Interviewer: A leucine on a helix sits in the middle of this site, with arginines around the rim. The target is a SnoaL-like domain-containing protein, and the binder is a 90-residue minibinder.

Target: MLDVLQGMYAAESRYLAAGGPGRADFAELAPFFAEDVVLRQADALPYGGEWRGHAGMERFFLAMSAAWGSFEMVRQRFLSTGEPIVVLTDVRARARATGRVLEFPILQTIGFRDGRISEVRPFYWDTAAIAEATR

Starting binder: SGEGEAGKKLTKEELEKVEKEGKAFLEEILKILKESKVKKAAAHKNMAEFMFEMLLKALKENKPDIIYKYYNELEALLEKVKKEAEAAAQ

Here is the predicted structure of the unmutated complex.
Amino acid sequence: MLDVLQGMYAAESRYLAAGGPGRADFAELAPFFAEDVVLRQADALPYGGEWRGHAGMERFFLAMSAAWGSFEMVRQRFLSTGEPIVVLTDVRARARATGRVLEFPILQTIGFRDGRISEVRPFYWDTAAIAEATR
Amino acid sequence: SGEGEAGKKLTKEELEKVEKEGKAFLEEILKILKESKVKKAAAHKNMAEFMFEMLLKALKENKPDIIYKYYNELEALLEKVKKEAEAAAQ
Repeated sequence: MLDVLQGMYAAESRYLAAGGPGRADFAELAPFFAEDVVLRQADALPYGGEWRGHAGMERFFLAMSAAWGSFEMVRQRFLSTGEPIVVLTDVRARARATGRVLEFPILQTIGFRDGRISEVRPFYWDTAAIAEATR
Repeated sequence: SGEGEAGKKLTKEELEKVEKEGKAFLEEILKILKESKVKKAAAHKNMAEFMFEMLLKALKENKPDIIYKYYNELEALLEKVKKEAEAAAQ
């Protein structure tokens, strides 16, 4: 399961580097996700709510790229590699709307079904700060 | 306020121009997808419609950097769909 998640992060990086939705092909990312995958994103964020299926994930990446002009996973610590995987990611990102650079942690739980990512649920220390920077 | 820290807001004329051009991008994408044998045509249609919906929201709020992000993504998708349609015709 950890190998699948790390493979997904590498594919995500290449997808975003190639220009993301509309420019790059989501097919590189699709195999890592269950067909009925759900991302349960913090409601307060501009890309909050539930994003479902491969189409939902593609729309999520677009909404993320509209919120952030840059988004770097500076450091990751895998606190649990069972199921769900628990990962703490330190992020440095520049908000597109305000130009502000923020550094913040994201704690994520990652669920799997049949060797594919089936649920992603991120938790943030300070969603108010992120929402303010990105509004 | 966010105005001082965001990009310069668009004028009424600029907002109207961006909306008109963005709508033209969407309409051309949909026409090509309808008239060609592009693989994943339904996915492209759904993404183009989402991009335009998000562009309209950004225009209403006059958030320039977000407006141009979605505008540029619509334009890029149009170019991608054109290339795929050309390839499918060969």

How does the binder meet that leucine?

Designer: Binder F50, M51, Y70 and E73 gather around it, at target L62. Every structure here, and every verdict on whether a mutation strengthens, weakens or preserves binding, is computed rather than measured.

Interviewer: The starting binder is the current lead. Its F50, on helix 2, rests on target W51, R59 and L62, while loop residue K63 lies against target R135 and hydrogen-bonds to its backbone. Do F50T and K63D together favour or disfavour complex formation?

Designer: They strongly disfavour it in the prediction, and no reliable pose emerges. Threonine probably covers too little of the surface beneath the ring, but either mutation could be responsible.

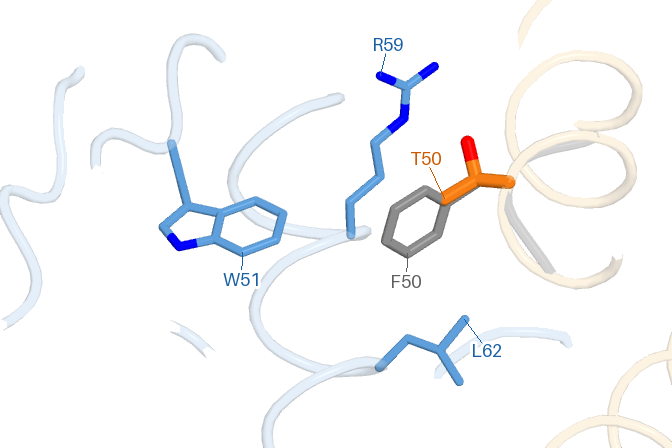
F50T beside target W51, R59 and L62, with the old side chain gray, the new one orange and target residues blue. Dashes in these pictures mark polar contacts in a single prediction; the text follows the consensus of the predictions, so the two can differ.

Interviewer: The next candidate has E5Q and Y70W. Loop residue E5 grazes target T98, G99 and R100, and Y70, on helix 3, contacts target L62 and A66. How does its affinity compare with the current lead's?

Designer: Its predicted affinity is a close match, so the lead stays. Q5 has no stable contact, and W70 meets target P21, G22 and L62 in a different pose. The larger ring seems to be accommodated by repositioning the binder.

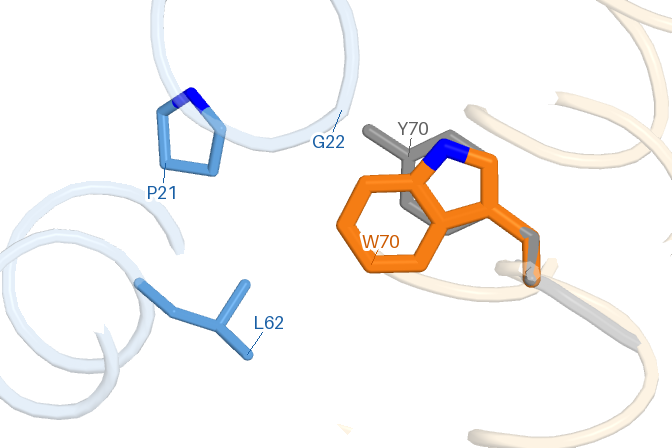
Y70W with target P21, G22 and L62, the old binder overlaid on the new pose.

Interviewer: F50E and K63Y again replace the ring on target W51, R59 and L62 and the lysine on target R135. Are they expected to increase affinity?

Designer: No, a large decrease is expected, with no dependable placement. Although target R59 is positive, this patch probably needs nonpolar cover more than an opposite charge. The share due to K63Y is unknown.

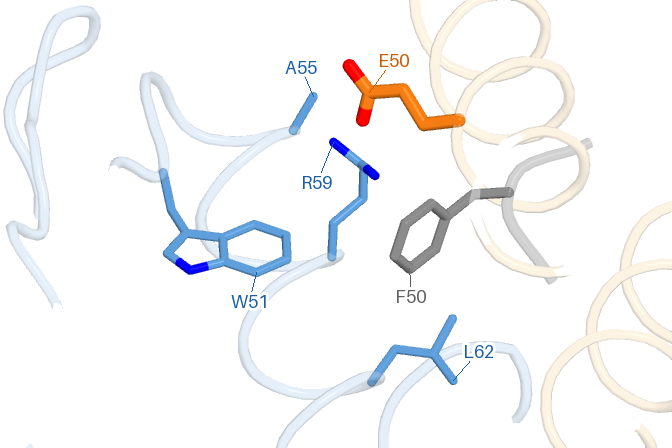
F50E with target W51, A55, R59 and L62.

Interviewer: Binder D65, on helix 3, leans on target R96. Is complex formation favoured by D65G?

Designer: It is predicted to be disfavoured, and the pose becomes uncertain. Glycine removes the side chain and may loosen the helix, a cost this particular binder apparently cannot absorb.

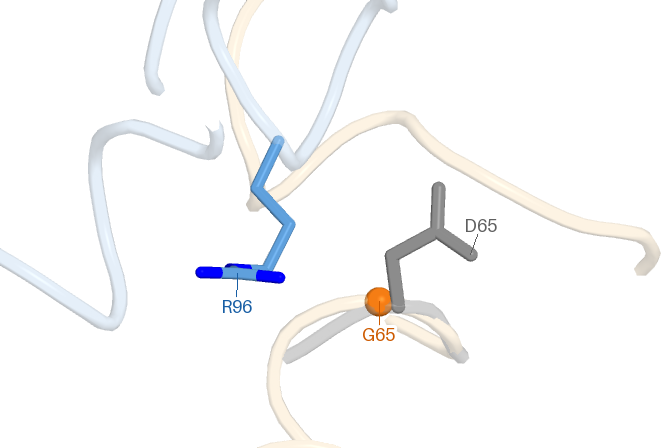
D65G with target R96, overlaid on the earlier pose.

Interviewer: M47, on helix 2, lies against target E58 and R59, and N72, on helix 3, brushes target R23. How does a candidate with M47I and N72K compare?

Designer: It falls short in predicted affinity and has no settled pose. Branched isoleucine may lack methionine's reach, or lysine may be repelled by target R23; the pair cannot tell us which.

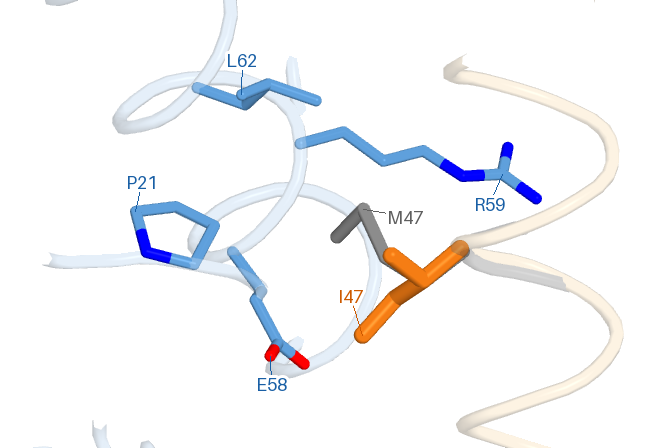
M47I with target P21, E58, R59 and L62, overlaid on the earlier pose.

Interviewer: K80, on helix 3, hydrogen-bonds to the backbone of target A24. Should K80R increase affinity?

Designer: No, a decrease is expected, and the new contacts are unclear. The charge is preserved, so arginine's broader tip may fit this target loop less well than lysine's compact amine.

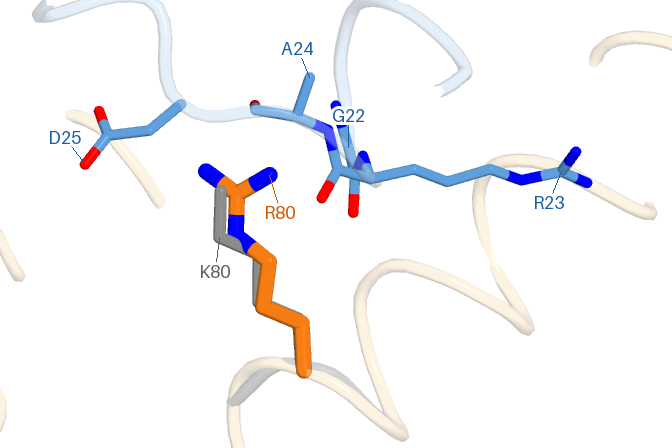
K80R with target G22, R23, A24 and D25, overlaid on the earlier pose.

Interviewer: N46, on helix 2, only just reaches target R59, and I66, on helix 3, skims target A66, R96 and A97. Do N46D and I66V favour the complex?

Designer: They do in the prediction, and this candidate becomes the current lead. D46 forms a salt bridge with target R59, and V66 settles on target A97. Both the charge pairing and the valine's fit plausibly help, though neither is isolated.

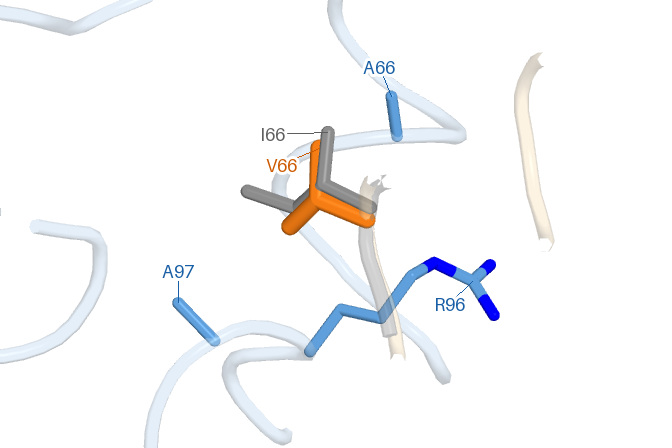
I66V with target A66, R96 and A97.

Interviewer: In this lead, F50 still covers target W51, R59 and L62, and K63 touches target R135. How does F50D with K63Q compare?

Designer: Its computed affinity falls far short, and it finds no convincing pose. Burying a short, charged aspartate on a largely nonpolar patch is probably costly, although K63Q may contribute.

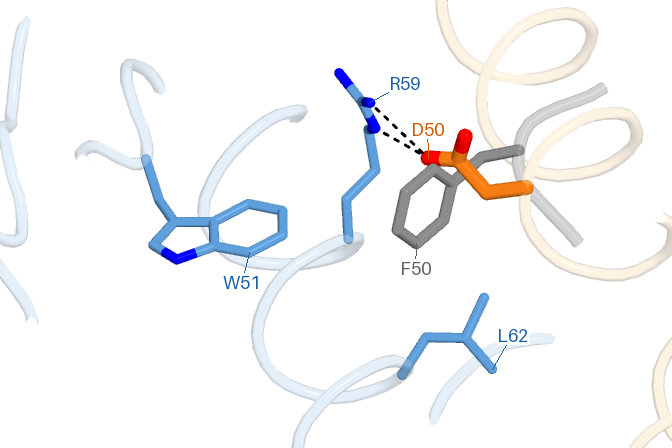
F50D with target W51, R59 and L62.

Interviewer: Binder M51, on helix 2, touches target L62, and K80 bonds to the backbone of target A24. Are M51D and K80W expected to raise affinity?

Designer: No, a steep drop is expected, with the pose unresolved. Aspartate would put a charge against leucine, and tryptophan probably cannot reproduce lysine's hydrogen bond. Either could do the damage.

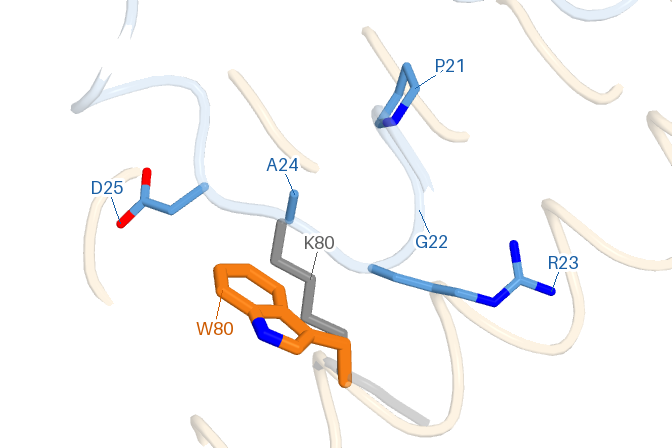
K80W with target P21 through D25, overlaid on the earlier pose.

Interviewer: F50N replaces the ring over target W51, R59 and L62, and D65W the aspartate beside target R96. Is complex formation favoured or disfavoured?

Designer: Heavily disfavoured, by prediction, with no trustworthy arrangement. Asparagine is neutral, which suggests that losing the large nonpolar ring matters even without adding a charge. The bulky tryptophan clouds that reading.

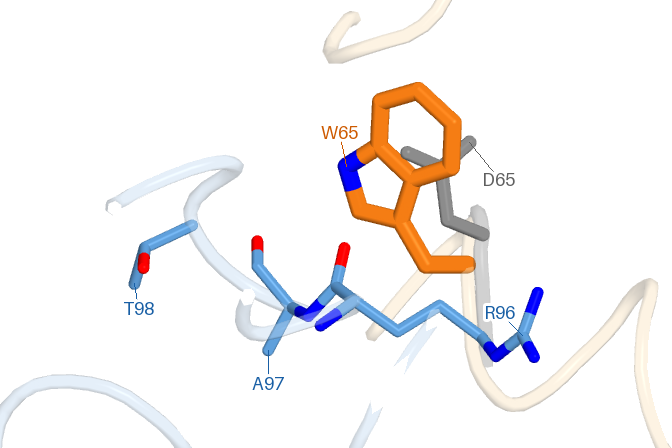
D65W with target R96, A97 and T98, overlaid on the earlier pose.

Interviewer: On helix 3, E73 forms a salt bridge with target R23 and touches target L62, while L77 grazes target G22. How does E73I with L77T measure up?

Designer: It is far below the current lead in predicted affinity, and no clear pose appears. Isoleucine's side chain offers the target loop no polar partner, which may be the trouble, and two beta-branched residues could also weaken the helix.

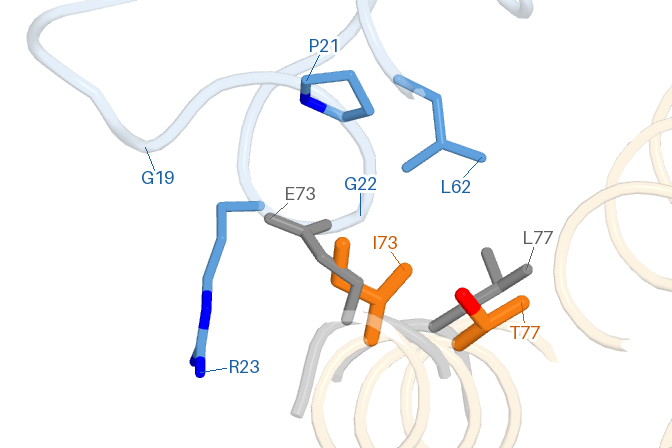
E73I and L77T with target G19, P21, G22, R23 and L62.

Interviewer: K63 rests on target R135, and Y70 on target L62 and A66. Should K63E with Y70L increase affinity?

Designer: No, a large decrease is expected, and the binder cannot be placed reliably. A charge reversal and a lost ring arrive together, so the cause remains open.

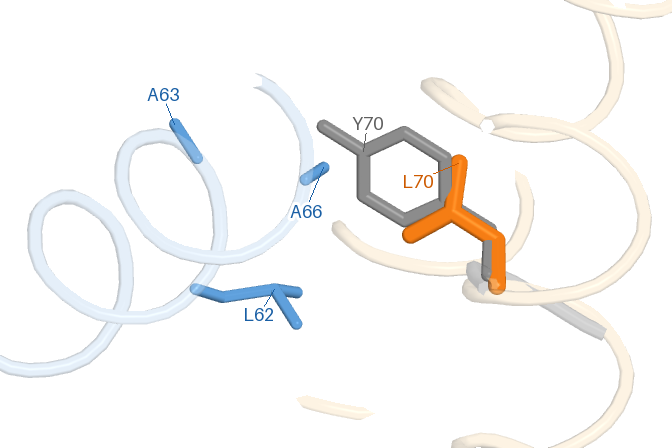
Y70L with target L62, A63 and A66, overlaid on the earlier pose.

Interviewer: Then take Y70L alone, replacing that same ring on target L62 and A66. Does it favour the complex?

Designer: It is predicted to disfavour it strongly. The binder adopts another pose, with L70 against target P21. This mutation needs no help from K63E to do harm here, perhaps because the smaller leucine cannot hold the original arrangement among these neighbours.

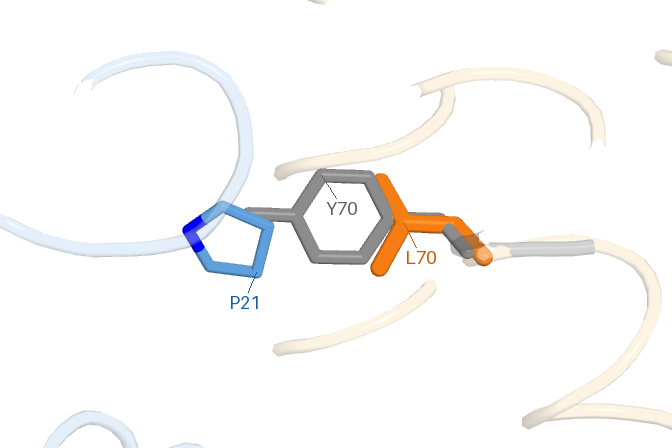
Y70L with target P21, the old binder overlaid on the new pose.

Interviewer: Binder K69, on helix 3, lies along target S65, A66 and R96, with its positive charge near those of target R23 and R96. How does K69D compare with the current lead?

Designer: It trails by a wide margin in predicted affinity, and its pose is in doubt. Charge alone would argue for aspartate, so the lysine's long side chain probably supplies packing that matters more than the repulsion.

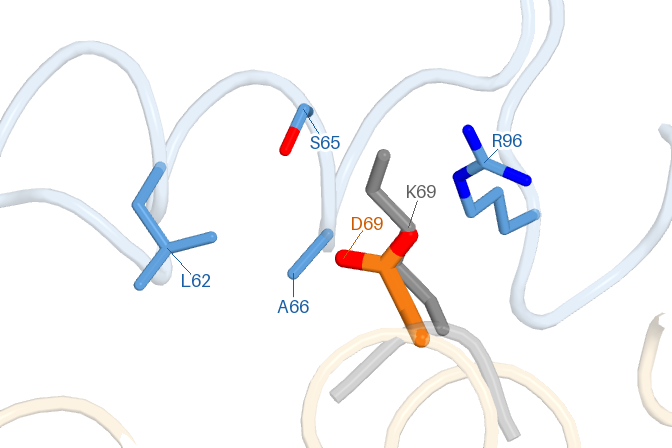
K69D with target L62, S65, A66 and R96.

Interviewer: D65 leans on target R96, and E73 pairs with target R23 while touching target L62. Are D65G and E73N expected to increase affinity?

Designer: Yes, a large increase is expected, and this candidate becomes the current lead. N73 keeps the contact with target L62 and hydrogen-bonds to the backbone of target G19 and P21. Binder K69 also gains a bond to the backbone of target G19. G65 scarcely reaches target R96, and the salt bridges to target R23 and between binder K40 and target D25 are gone.

Asparagine's amide can both donate and accept hydrogen bonds, which suits a glycine-rich loop with exposed backbone. Since D65G alone is unfavourable in the starting binder, E73N is the likelier source of the gain, but no candidate isolates it.

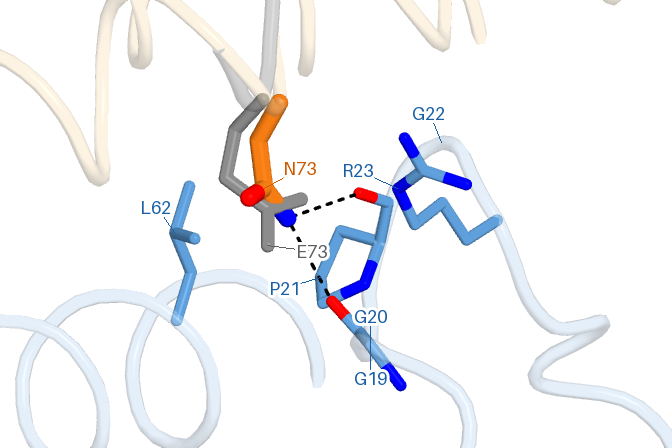
E73N with target G19 through R23 and L62.

Interviewer: In this lead, Y70 sits on target L62 and A66, and A76, further along helix 3, touches target R23. Do Y70L and A76Y favour or disfavour the complex?

Designer: They disfavour it sharply in the prediction. The pose shifts, putting L70 on target P21 and Y76 on target R59. Binder M47 picks up target L62 but loses target P21 and R59, and binder M51 also loses target P21. A large ring in place of alanine may push the binder out of position, though both mutations could play a part.

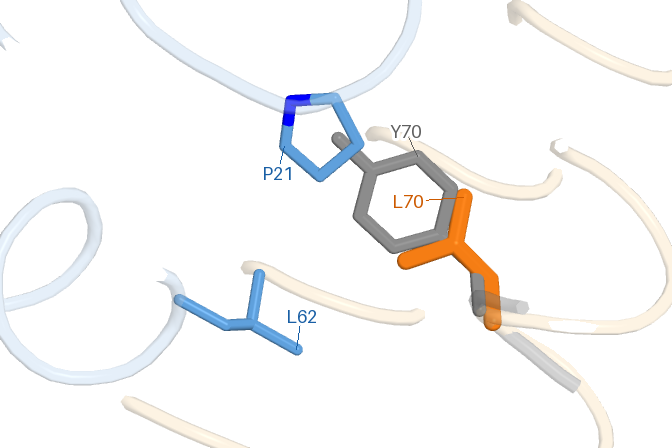
Y70L with target P21 and L62, the old binder overlaid on the new pose.

Interviewer: The current lead's E5 forms a salt bridge with target R96, and its A76 rests on target R23. How does a candidate with E5R and A76L compare?

Designer: Its modelled affinity is much lower. R5 makes no lasting contact, while L76 still meets target R23. Binder M47 and M51 come away from target P21, and V66 from target A97. Reversing the charge forfeits the salt bridge, and leucine's bulk may wedge the surfaces apart, but the two effects cannot be separated.

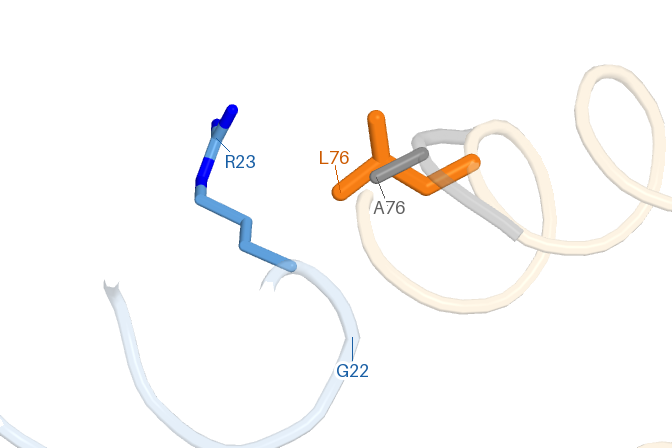
A76L with target G22 and R23.

Interviewer: Y70 still contacts target L62 and A66. Is Y70L alone expected to increase the affinity of this lead?

Designer: Yes, an increase is expected, and the candidate takes over as the current lead. L70 keeps both contacts. Binder M47 gains target L62, and binder M54 gains target L62 and A63, while K69 gives up target A66.

The same mutation is strongly unfavourable in the prediction without G65 and N73. Perhaps the hydrogen bonds to the target loop now hold the pose, so that a smaller side chain lets helix 2 close in. It also points to A76Y as the harmful addition in the Y70L and A76Y pair.

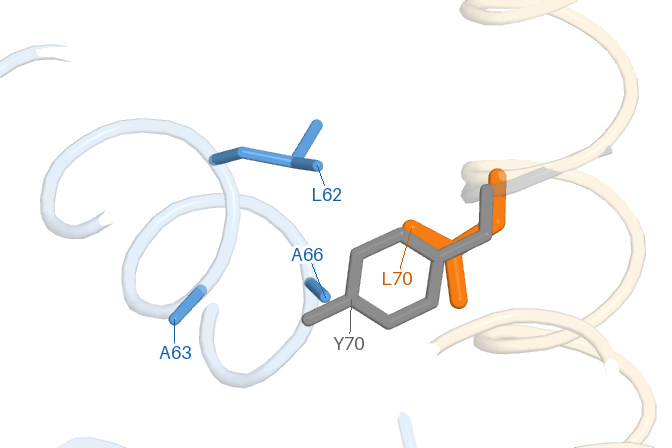
Y70L with target L62, A63 and A66.

Interviewer: Binder V66 rests on target A97. Is complex formation favoured or disfavoured by V66L?

Designer: Neither; it is predicted to be about the same, so the current lead keeps valine. L66 reaches target A66 and R96 as well as A97, but the extra contacts bring no evident gain. The position seems to have room for either side chain.

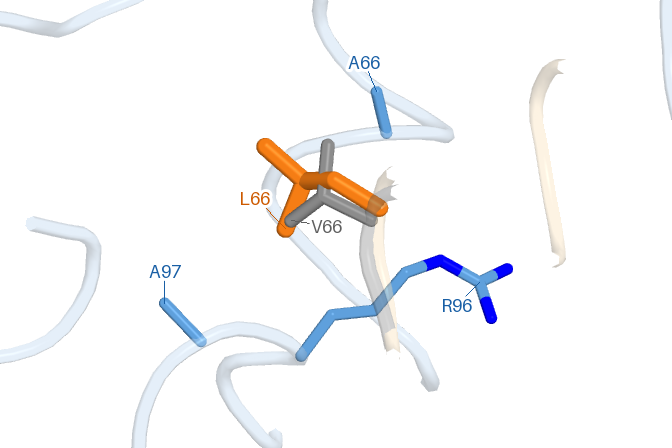
V66L with target A66, R96 and A97.

Interviewer: Which candidate comes out best overall?

Designer: The one carrying N46D, D65G, I66V, Y70L and E73N. Its predicted binding is far better than the starting binder's, and its interface is modelled with confidence.

Final binder: SGEGEAGKKLTKEELEKVEKEGKAFLEEILKILKESKVKKAAAHKDMAEFMFEMLLKALKENKPGVIYKLYNNLEALLEKVKKEAEAAAQ

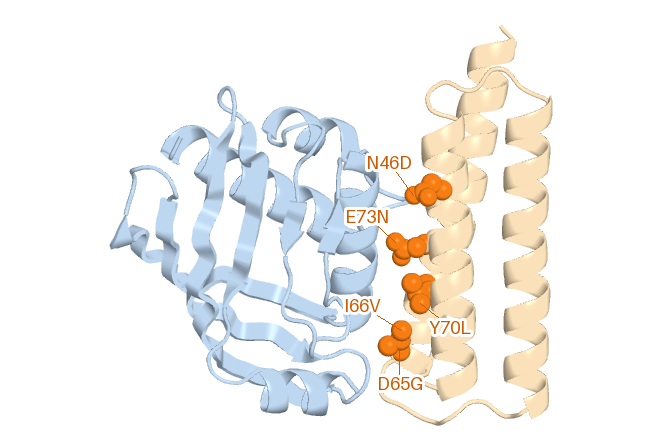
The final complex, with the target pale blue, the binder pale orange and the side chains that differ from the start as orange spheres.

Interviewer: What does this target want from a binder?

Designer: The predictions favour nonpolar cover over target L62, supplied by binder F50, M47, M51, M54 and L70, with valine or leucine at binder position 66 against target A97. Beside that patch they favour hydrogen bonds to the target loop's backbone, from N73 to G19 and P21, from K69 to G19 and from K80 to A24. At the rim, the best candidate pairs D46 with target R59 and keeps K63 on target R135. Leucine at binder position 70 helps only with G65 and N73 in place.

They argue against aspartate at binder position 69, arginine at 80 and bulky side chains at 76, where alanine fits. Polar or charged replacements for F50 and M51 also look worth avoiding, though each comes with a second mutation that may share the blame.